# Reading a nanobody interface on a phage protein

The nanobody in this study covered a largely helical surface of a phage protein. One helix offered a hydrophobic patch next to an arginine and an asparagine, while neighbouring helices and loops added a mixture of polar and nonpolar groups, leading into an acidic tail. All structures and binding outcomes described here were computed, and none was measured in a laboratory.

Target sequence: MIKLEIFNKKEKKKELYEREDTSVIELEEYWKLQEKIREYINTSDDPKKTTILEMQLKFIVKLFDDENITIDFLKKNIPSKKLNDTLVSVFREISPEEYEDEDSGDEEAK

Starting nanobody sequence: QVQLVESGGGLVQPGGSLRLSCAASGFTISSYFMTWVRQAPGKGPEWIATITDGGKTFYADSTKGRFTISRDNAKNTLYLQMTSLKPEDTALYYCARARFPSDYFDYFRNRGPGTQVTVSS

This is the structural model for those sequences.
Amino acid sequence: MIKLEIFNKKEKKKELYEREDTSVIELEEYWKLQEKIREYINTSDDPKKTTILEMQLKFIVKLFDDENITIDFLKKNIPSKKLNDTLVSVFREISPEEYEDEDSGDEEAK
Amino acid sequence: QVQLVESGGGLVQPGGSLRLSCAASGFTISSYFMTWVRQAPGKGPEWIATITDGGKTFYADSTKGRFTISRDNAKNTLYLQMTSLKPEDTALYYCARARFPSDYFDYFRNRGPGTQVTVSS
């Protein structure tokens, strides 16, 4: 289950959007996103964080395919200090192997 | 198993030079964005320099022109050449592997224990 948590400023509450885990097609789109970003950084004289963010948000908008989730909505309703955590929460569920460990690497007692 | 081990720190006089090394194992450094970060006593972590998988380099304004990031792919080792050292460069220096290219601002994951640089006046 892929989750996107935002803070709705108008209603002053957290909202959670969920979708099913990615298909292989969506995993391939994620790999293309990462390659596009890598190429941009390696070929640009002065790569811009805003350009990279736009690429990431476009991917997330397409991934959730929800009329309420737009780039403008995300920019307005993701707190700036939560931006990285929000992106990681989505991308970790798509490609968990890229997140070798969470910091403690919880050993399952269950 | 990913491991990063920094070395080459020490006590140096102002205006001096040091070369820090970061030996990597469990992965190939040329396949990732690699980063140097420092943390001075009582301050938060400070990004210093990044080298991309394509060999492109970026530097923080505070160290631009004085520090050079490089790597030796055959030795799987990252370097930071520091010159014109100042007392404010005193810090714990550590290297880190960026998890993805887009995540070079989240470079505190997969890091080594660090090596201390002390610039005494």

Residues are numbered sequentially along each chain, not by an antibody convention. The binder met the target through its three variable loops, CDR1, CDR2 and CDR3. Each candidate carried one mutation made on the best design so far, and was compared with that design.

## 1. R99W

The binder's Arg99, in CDR3, lay against the target's Glu98 and Tyr99. With R99W, the predicted hold of the binder on the target was essentially unchanged.

In a shifted pose, tryptophan kept only the Glu98 contact, and binder Ser102 left target Ile37. Arginine's charge apparently offered no clear advantage in this setting. The starting design was retained.

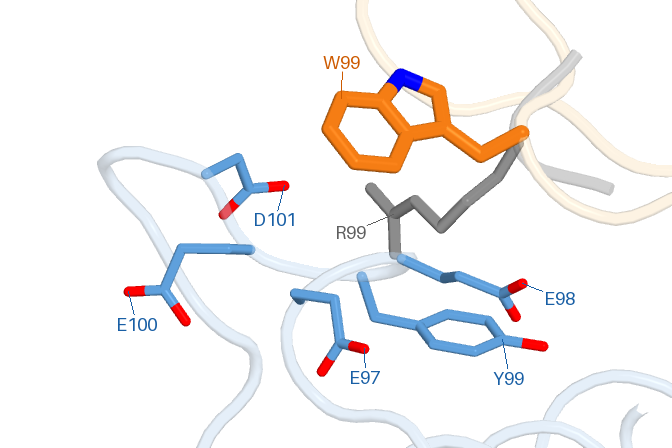
Close-up of R99W, with the old side chain in gray, the new one in orange and target residues, including Glu98 and Tyr99, in blue. Only one of the repeated predictions is pictured each time, with dashes for its possible hydrogen bonds; the description keeps to bonds found in a majority of the models.

## 2. D103L

Asp103 in the binder's CDR3 only grazed the target's Asn84. Against the starting design, D103L likely won on predicted binding.

The pose shifted and leucine settled against target Ile41, although binder Ser102 lost its contact with target Ile37. Exchanging a little-used charge for a nonpolar side chain probably helped bury the hydrophobic patch. D103L was carried forward.

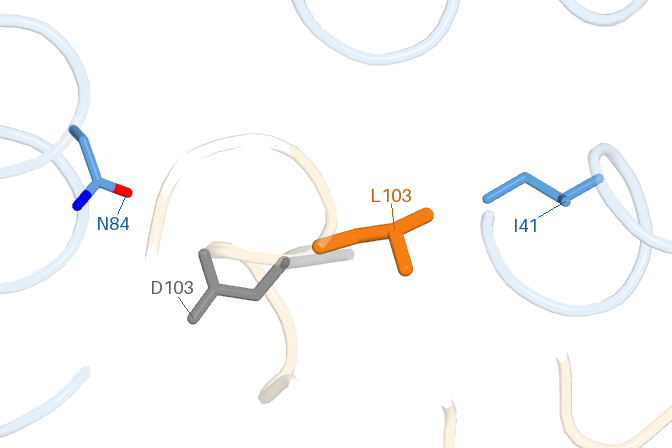
D103L with target residues Ile41 and Asn84.

## 3. D53G

The binder's Asp53, in CDR2, rested against target Arg38, formed a salt bridge with it and hydrogen-bonded to target Asn42. After D53G, the binder was predicted to hold on far more loosely than the best design so far.

No reliable binding arrangement emerged. Glycine has no side chain to supply either polar interaction, which plausibly explains the loss. Asp53 stayed.

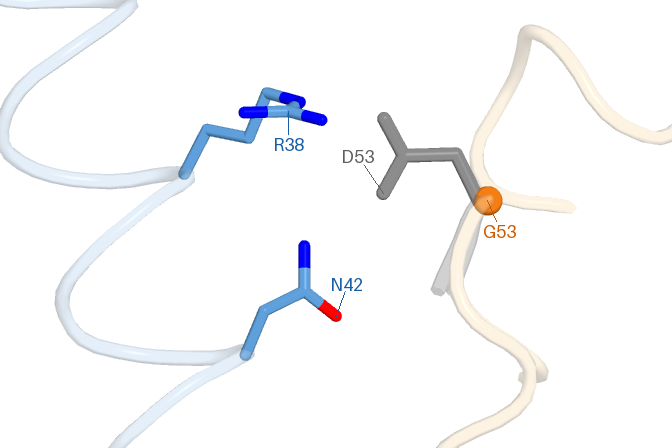
D53G laid onto the earlier design's pose, beside target Arg38 and Asn42.

## 4. F100G

Phe100 in the binder's CDR3 leaned on the target's Gln34. With F100G, the modelled hold stayed about the same.

Glycine scarcely reached Gln34, the pose moved, and binder Arg99 lost a hydrogen bond to the backbone of target Glu98. That a whole ring could go at so little cost suggests it contributed little in this design. The mutation was not kept.

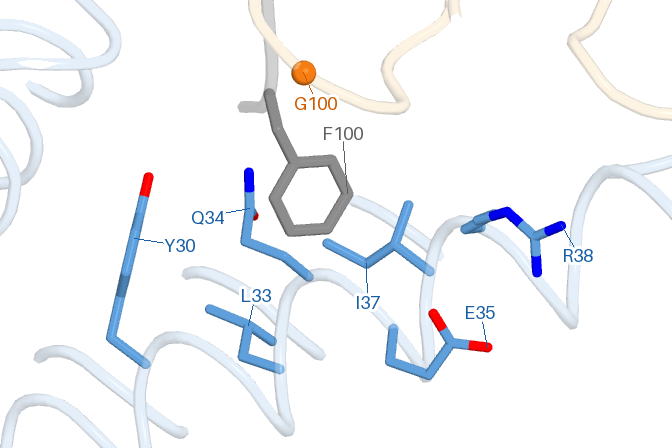
F100G with target residues including Gln34, Ile37 and Arg38.

## 5. Y104I

The binder's Tyr104, in CDR3, sat against target Lys49 and Ile52. Compared with the best design so far, Y104I likely lost on computed binding.

Isoleucine met target Ile41 instead. In the altered pose, binder Phe105 reached target Lys49, but binder Arg99 lost both packing and hydrogen bonding with target Glu98. The new nonpolar contacts may not have repaid the cost of rearranging, and the candidate was set aside.

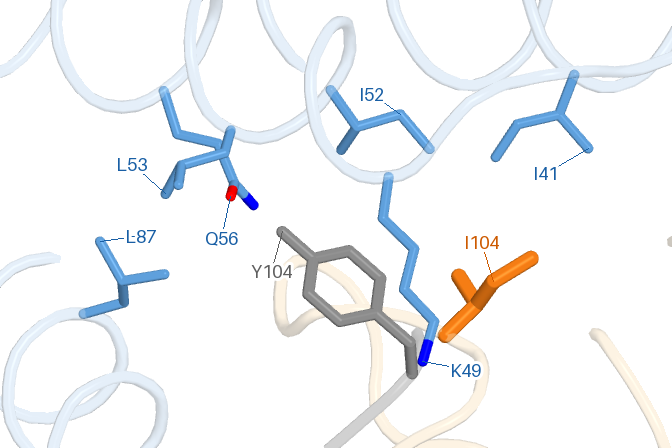
Y104I with target residues including Ile41, Lys49 and Ile52.

## 6. R109W

Arg109 in the binder's CDR3 made a salt bridge with target Asp101 but also lay near the positive charge of target Arg92. After R109W, the binder was expected to hold on about as tightly as the best design so far.

Tryptophan lay against target Glu98 and hydrogen-bonded to its backbone, while binder Arg99 lost its packing there. With an attraction and a repulsion removed together, gains and losses may have cancelled. Arg109 remained.

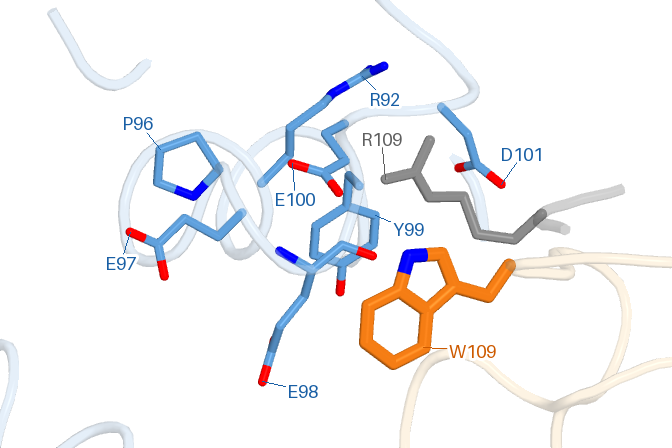
R109W with target residues including Arg92, Glu98 and Asp101.

## 7. F33N

The binder's Phe33, in CDR1, pressed against target Ile41. With F33N, the predicted hold loosened.

Asparagine only brushed Ile41. Binder Arg99 moved from target Glu98 to Val88, and binder Phe100 left target Gln34. A small polar amide is probably a poor substitute for an aromatic ring over an isoleucine. Phe33 was retained.

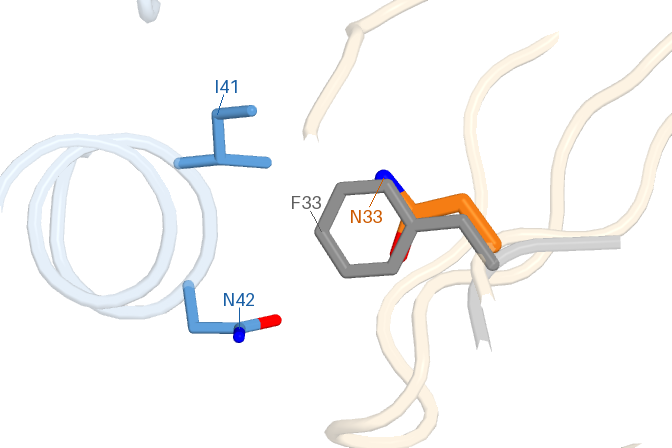
F33N with target residues Ile41 and Asn42.

## 8. D53Y

This candidate put tyrosine in place of binder Asp53, the partner of target Arg38 and Asn42. Against the best design so far, D53Y likely lost on predicted binding, and by a wide margin.

The binder could not be placed with confidence. Tyrosine can form hydrogen bonds, but it is neutral and much larger, so it probably could not reproduce aspartate's compact, charged fit. The mutation was dropped.

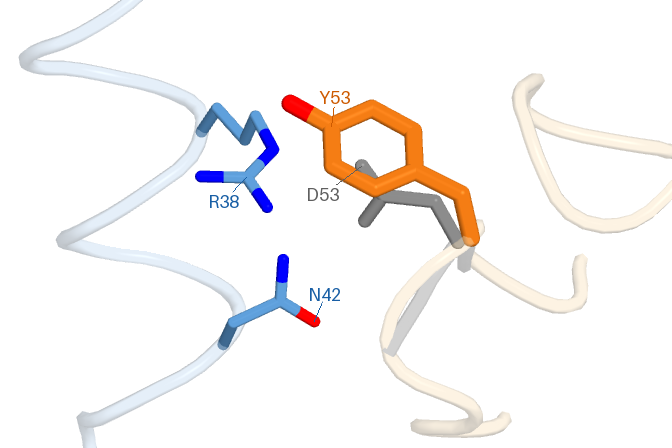
D53Y laid onto the earlier design's pose, beside target Arg38 and Asn42.

## 9. F100V

Here valine replaced the binder's Phe100, which touched target Gln34. After F100V, the modelled binder held on about as tightly as the best design so far.

Valine preserved the Gln34 contact in a shifted pose. Together with the glycine result, this suggested that side-chain size mattered little while this position faced Gln34. Phenylalanine stayed.

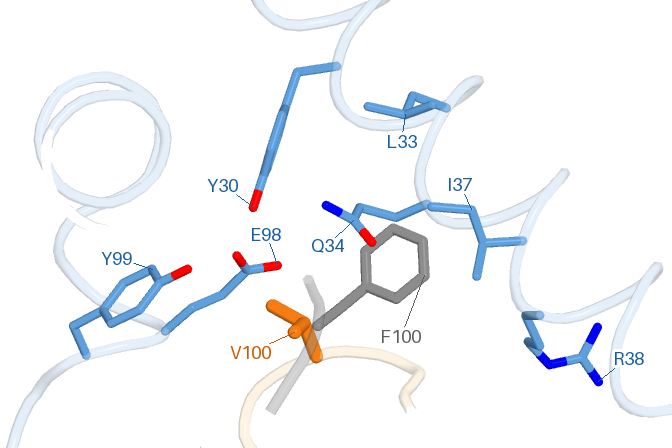
F100V with target residues including Gln34, Glu98 and Tyr99.

## 10. T52L

Thr52 in the binder's CDR2 hydrogen-bonded to target Asn42. With T52L, the computed hold loosened sharply.

The prediction gave no dependable pose from which to read new contacts. Leucine lacks threonine's hydroxyl and adds bulk next to binder Asp53, so a lost hydrogen bond, crowding or both could have been responsible. Thr52 was kept.

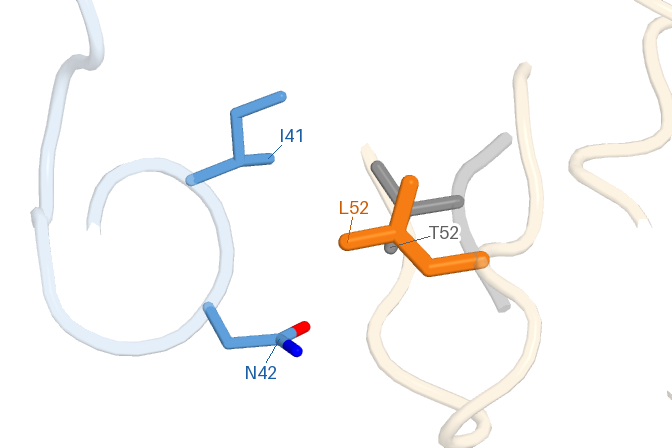
T52L with target residues Ile41 and Asn42.

## 11. K56Q

The binder's Lys56, in CDR2, lay along target Asn42 and hydrogen-bonded to the backbone of target Ile41 and Ser44. Set against the best design so far, K56Q likely lost on modelled binding.

Glutamine maintained the Asn42 and Ser44 contacts but not the bond to Ile41. Lysine's longer reach and charged tip may better suit the backbone carbonyls at the end of this helix. Lysine remained.

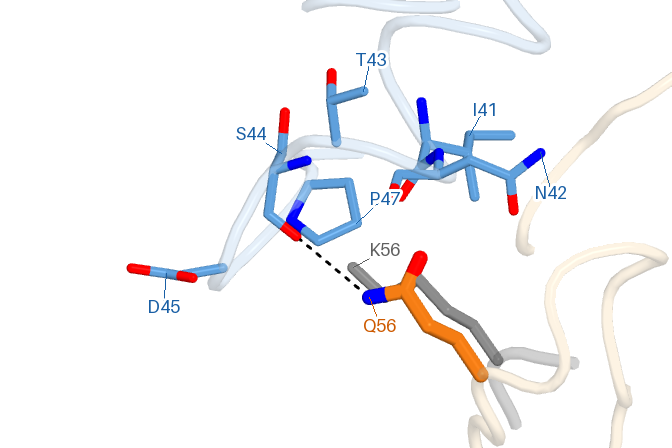
K56Q with target residues including Ile41, Asn42 and Ser44.

## 12. Y104N

Asparagine replaced binder Tyr104, which rested on target Lys49 and Ile52. After Y104N, the binder was predicted to hold on far more tightly than the best design so far.

Asn104 hydrogen-bonded to target Asn84, and the pose shifted. Binder Phe100 moved from target Gln34 to Leu87. Binder Arg99 left target Glu98, met Val88 and used its own backbone to hydrogen-bond to target Tyr99. A short polar side chain seems to have let CDR3 settle in a way that isoleucine had not, so the benefit probably extended beyond the new bond to Asn84. Y104N was carried forward with D103L.

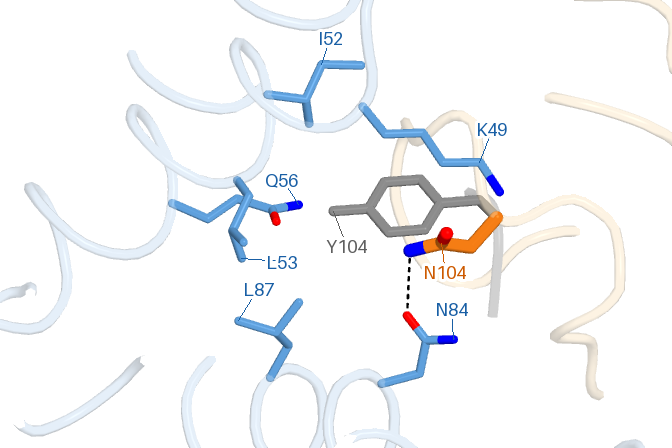
Y104N with target residues including Lys49, Ile52 and Asn84.

## 13. F33P

The binder's Phe33 now touched both Arg38 and Ile41 of the target. With F33P, the expected hold became much looser.

Proline made no lasting target contact, and the backbone bond from binder Arg99 to target Tyr99 disappeared. As with asparagine, removing the ring probably uncovered Ile41, and proline may also have strained the local backbone. The candidate was discarded.

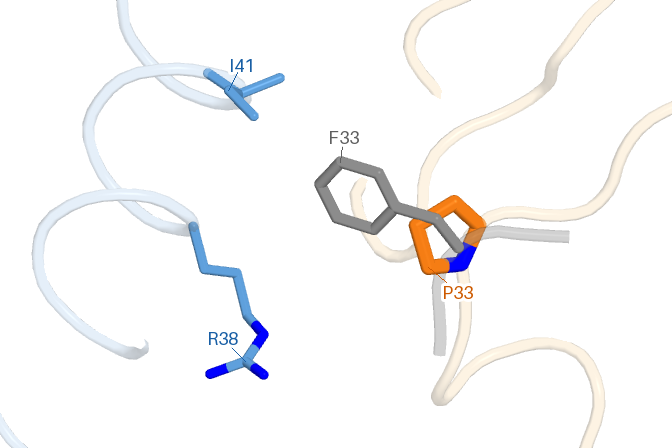
F33P with target residues Arg38 and Ile41.

## 14. F100I

In the current pose, binder Phe100 nestled among target Leu87, Val88 and Phe91. Against the best design so far, F100I likely lost on predicted binding.

Isoleucine reached only Phe91, and binder Arg99 lost its backbone bond to target Tyr99. Smaller residues had been tolerated before Y104N, but the ring now seemed useful for spanning a hydrophobic cluster. A position's tolerance can therefore depend on the pose. Phe100 stayed.

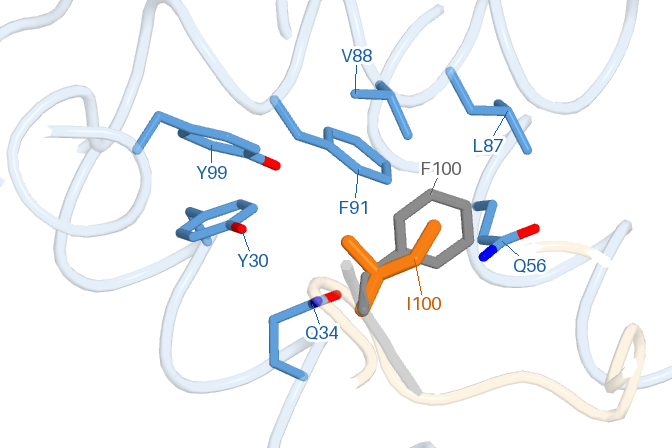
F100I with target residues including Leu87, Val88 and Phe91.

## 15. P101Y

Pro101 in the binder's CDR3 fitted against target Gln34, Ile37 and Arg38. After P101Y, the modelled binder held on more loosely than the best design so far.

Tyrosine touched the same residues, but binder Arg99 lost its contacts with target Val88 and Tyr99, and binder Tyr107 left target Asn84. Proline's compact, rigid ring probably helped position the rest of the loop. It was retained.

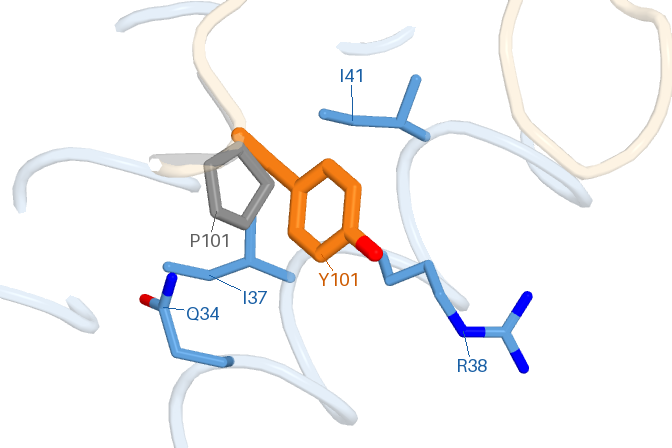
P101Y with target residues Gln34, Ile37, Arg38 and Ile41.

## 16. D53A

Binder Asp53 still engaged target Arg38 and Asn42 when alanine was tried in its place. With D53A, the predicted hold loosened greatly.

Once more, no trustworthy pose was found. Alanine has neither glycine's flexibility nor tyrosine's bulk, so the missing carboxylate was the simplest explanation for all three results. Aspartate was kept.

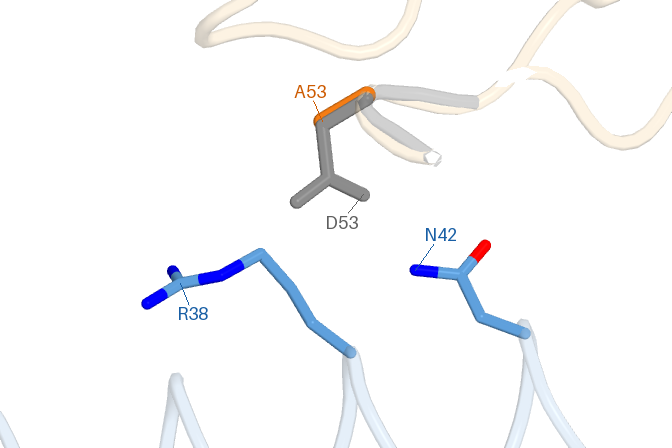
D53A laid onto the earlier design's pose, beside target Arg38 and Asn42.

## 17. N110K

Asn110 in the binder's CDR3 made only glancing contact with target Asp101. Compared with the best design so far, N110K likely won on computed binding.

Lysine itself had no persistent partner on the target. Binder Arg97 gained a hydrogen bond to the backbone of target Glu98, while binder Phe58 left target Pro47. These contacts do not clearly explain the gain, although longer-range attraction to the acidic tail is possible. N110K was carried forward.

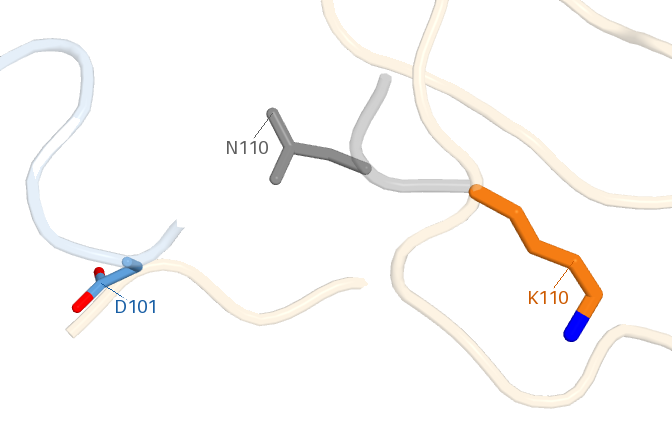
N110K with target residue Asp101.

## 18. R99I

Binder Arg99 now touched target Val88, formed a salt bridge with target Glu102 and bonded through its backbone to target Tyr99, while lying near the like-charged target Arg92. After R99I, the binder was expected to hold on more loosely than the best design so far.

Isoleucine merely rested against Tyr99. Binder Phe100 and Tyr107 lost packing with target Asn84 and Asp85, respectively, though binder Arg109 no longer sat near target Arg92. Unlike in the starting design, where tryptophan had tied, Arg99 now made polar contacts that probably outweighed the nearby repulsion. The mutation was not kept.

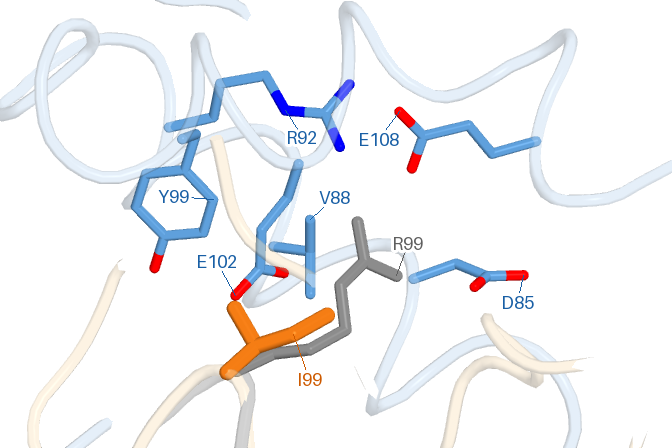
R99I with target residues including Val88, Arg92, Tyr99 and Glu102.

## 19. P101Q

Glutamine replaced binder Pro101, which lay against target Gln34, Ile37 and Arg38. Against the best design so far, P101Q likely lost heavily on predicted binding.

Glutamine only skimmed the target's Gln34 and Gln56. As the pose moved, binder Phe58 regained target Pro47, but binder Arg97 lost its bond to target Glu98, and binder Arg99 lost its links to target Val88 and Tyr99. As with tyrosine, the spread of these losses suggested that proline shaped the loop. Pro101 stayed.

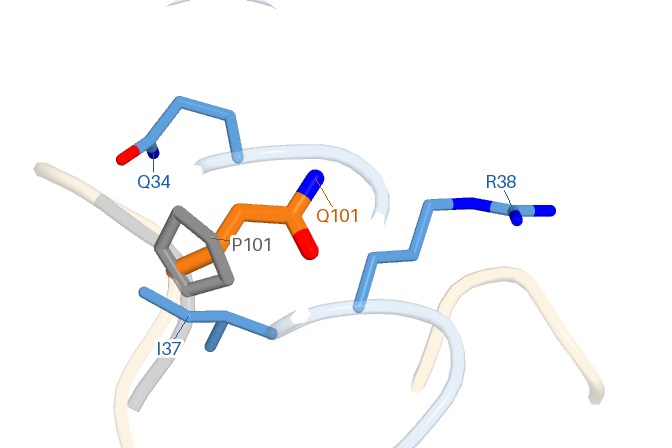
P101Q with target residues Gln34, Ile37 and Arg38.

## The best design overall

The best design was D103L/Y104N/N110K. Its predicted binding was far better than that of the starting nanobody, and its interface was modelled with confidence.

Final sequence: QVQLVESGGGLVQPGGSLRLSCAASGFTISSYFMTWVRQAPGKGPEWIATITDGGKTFYADSTKGRFTISRDNAKNTLYLQMTSLKPEDTALYYCARARFPSLNFDYFRKRGPGTQVTVSS

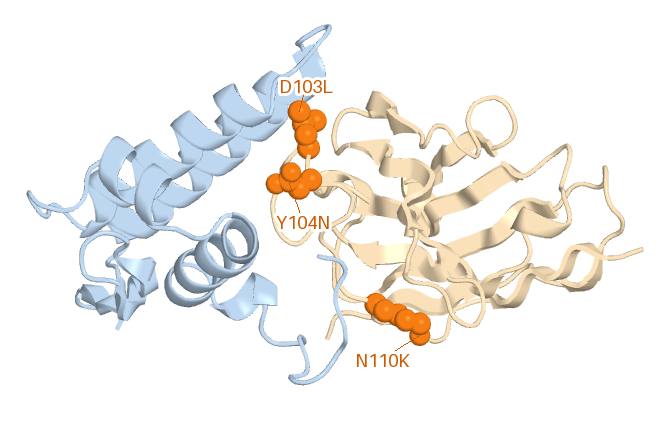
The whole final complex, with the target in pale blue, the binder in pale orange and the side chains changed by D103L/Y104N/N110K as orange spheres.

## What this target wants from a binder

The predictions favor a closely matched polar anchor around the target's Arg38 and Asn42. In the binder, that means a short carboxylate at 53, a small hydroxyl-bearing residue at 52 and a lysine at 56 to reach the target's backbone. Beside this anchor, they favor nonpolar cover for target Ile41, supplied by an aromatic ring at binder position 33 and leucine at 103.

In CDR3, they favor proline at 101 and a small amide at 104, which in the final model hydrogen-bonded to target Lys49 and Asn84. In that arrangement, binder Phe100 suits the target's Leu87, Val88 and Phe91 cluster. Positive residues appear to suit the acidic tail: binder Arg99, Arg109 and Arg111 all formed salt bridges with target Glu102, and lysine was preferred at binder position 110. However, Arg111 was never varied, and Arg109 was replaceable in an earlier pose.

The predictions argue most strongly against removing the binder's carboxylate at 53, placing a bulky nonpolar residue at 52, or giving up Phe33 or Pro101. They also favor rechecking apparently tolerant positions, such as binder 99 and 100, whenever the pose changes.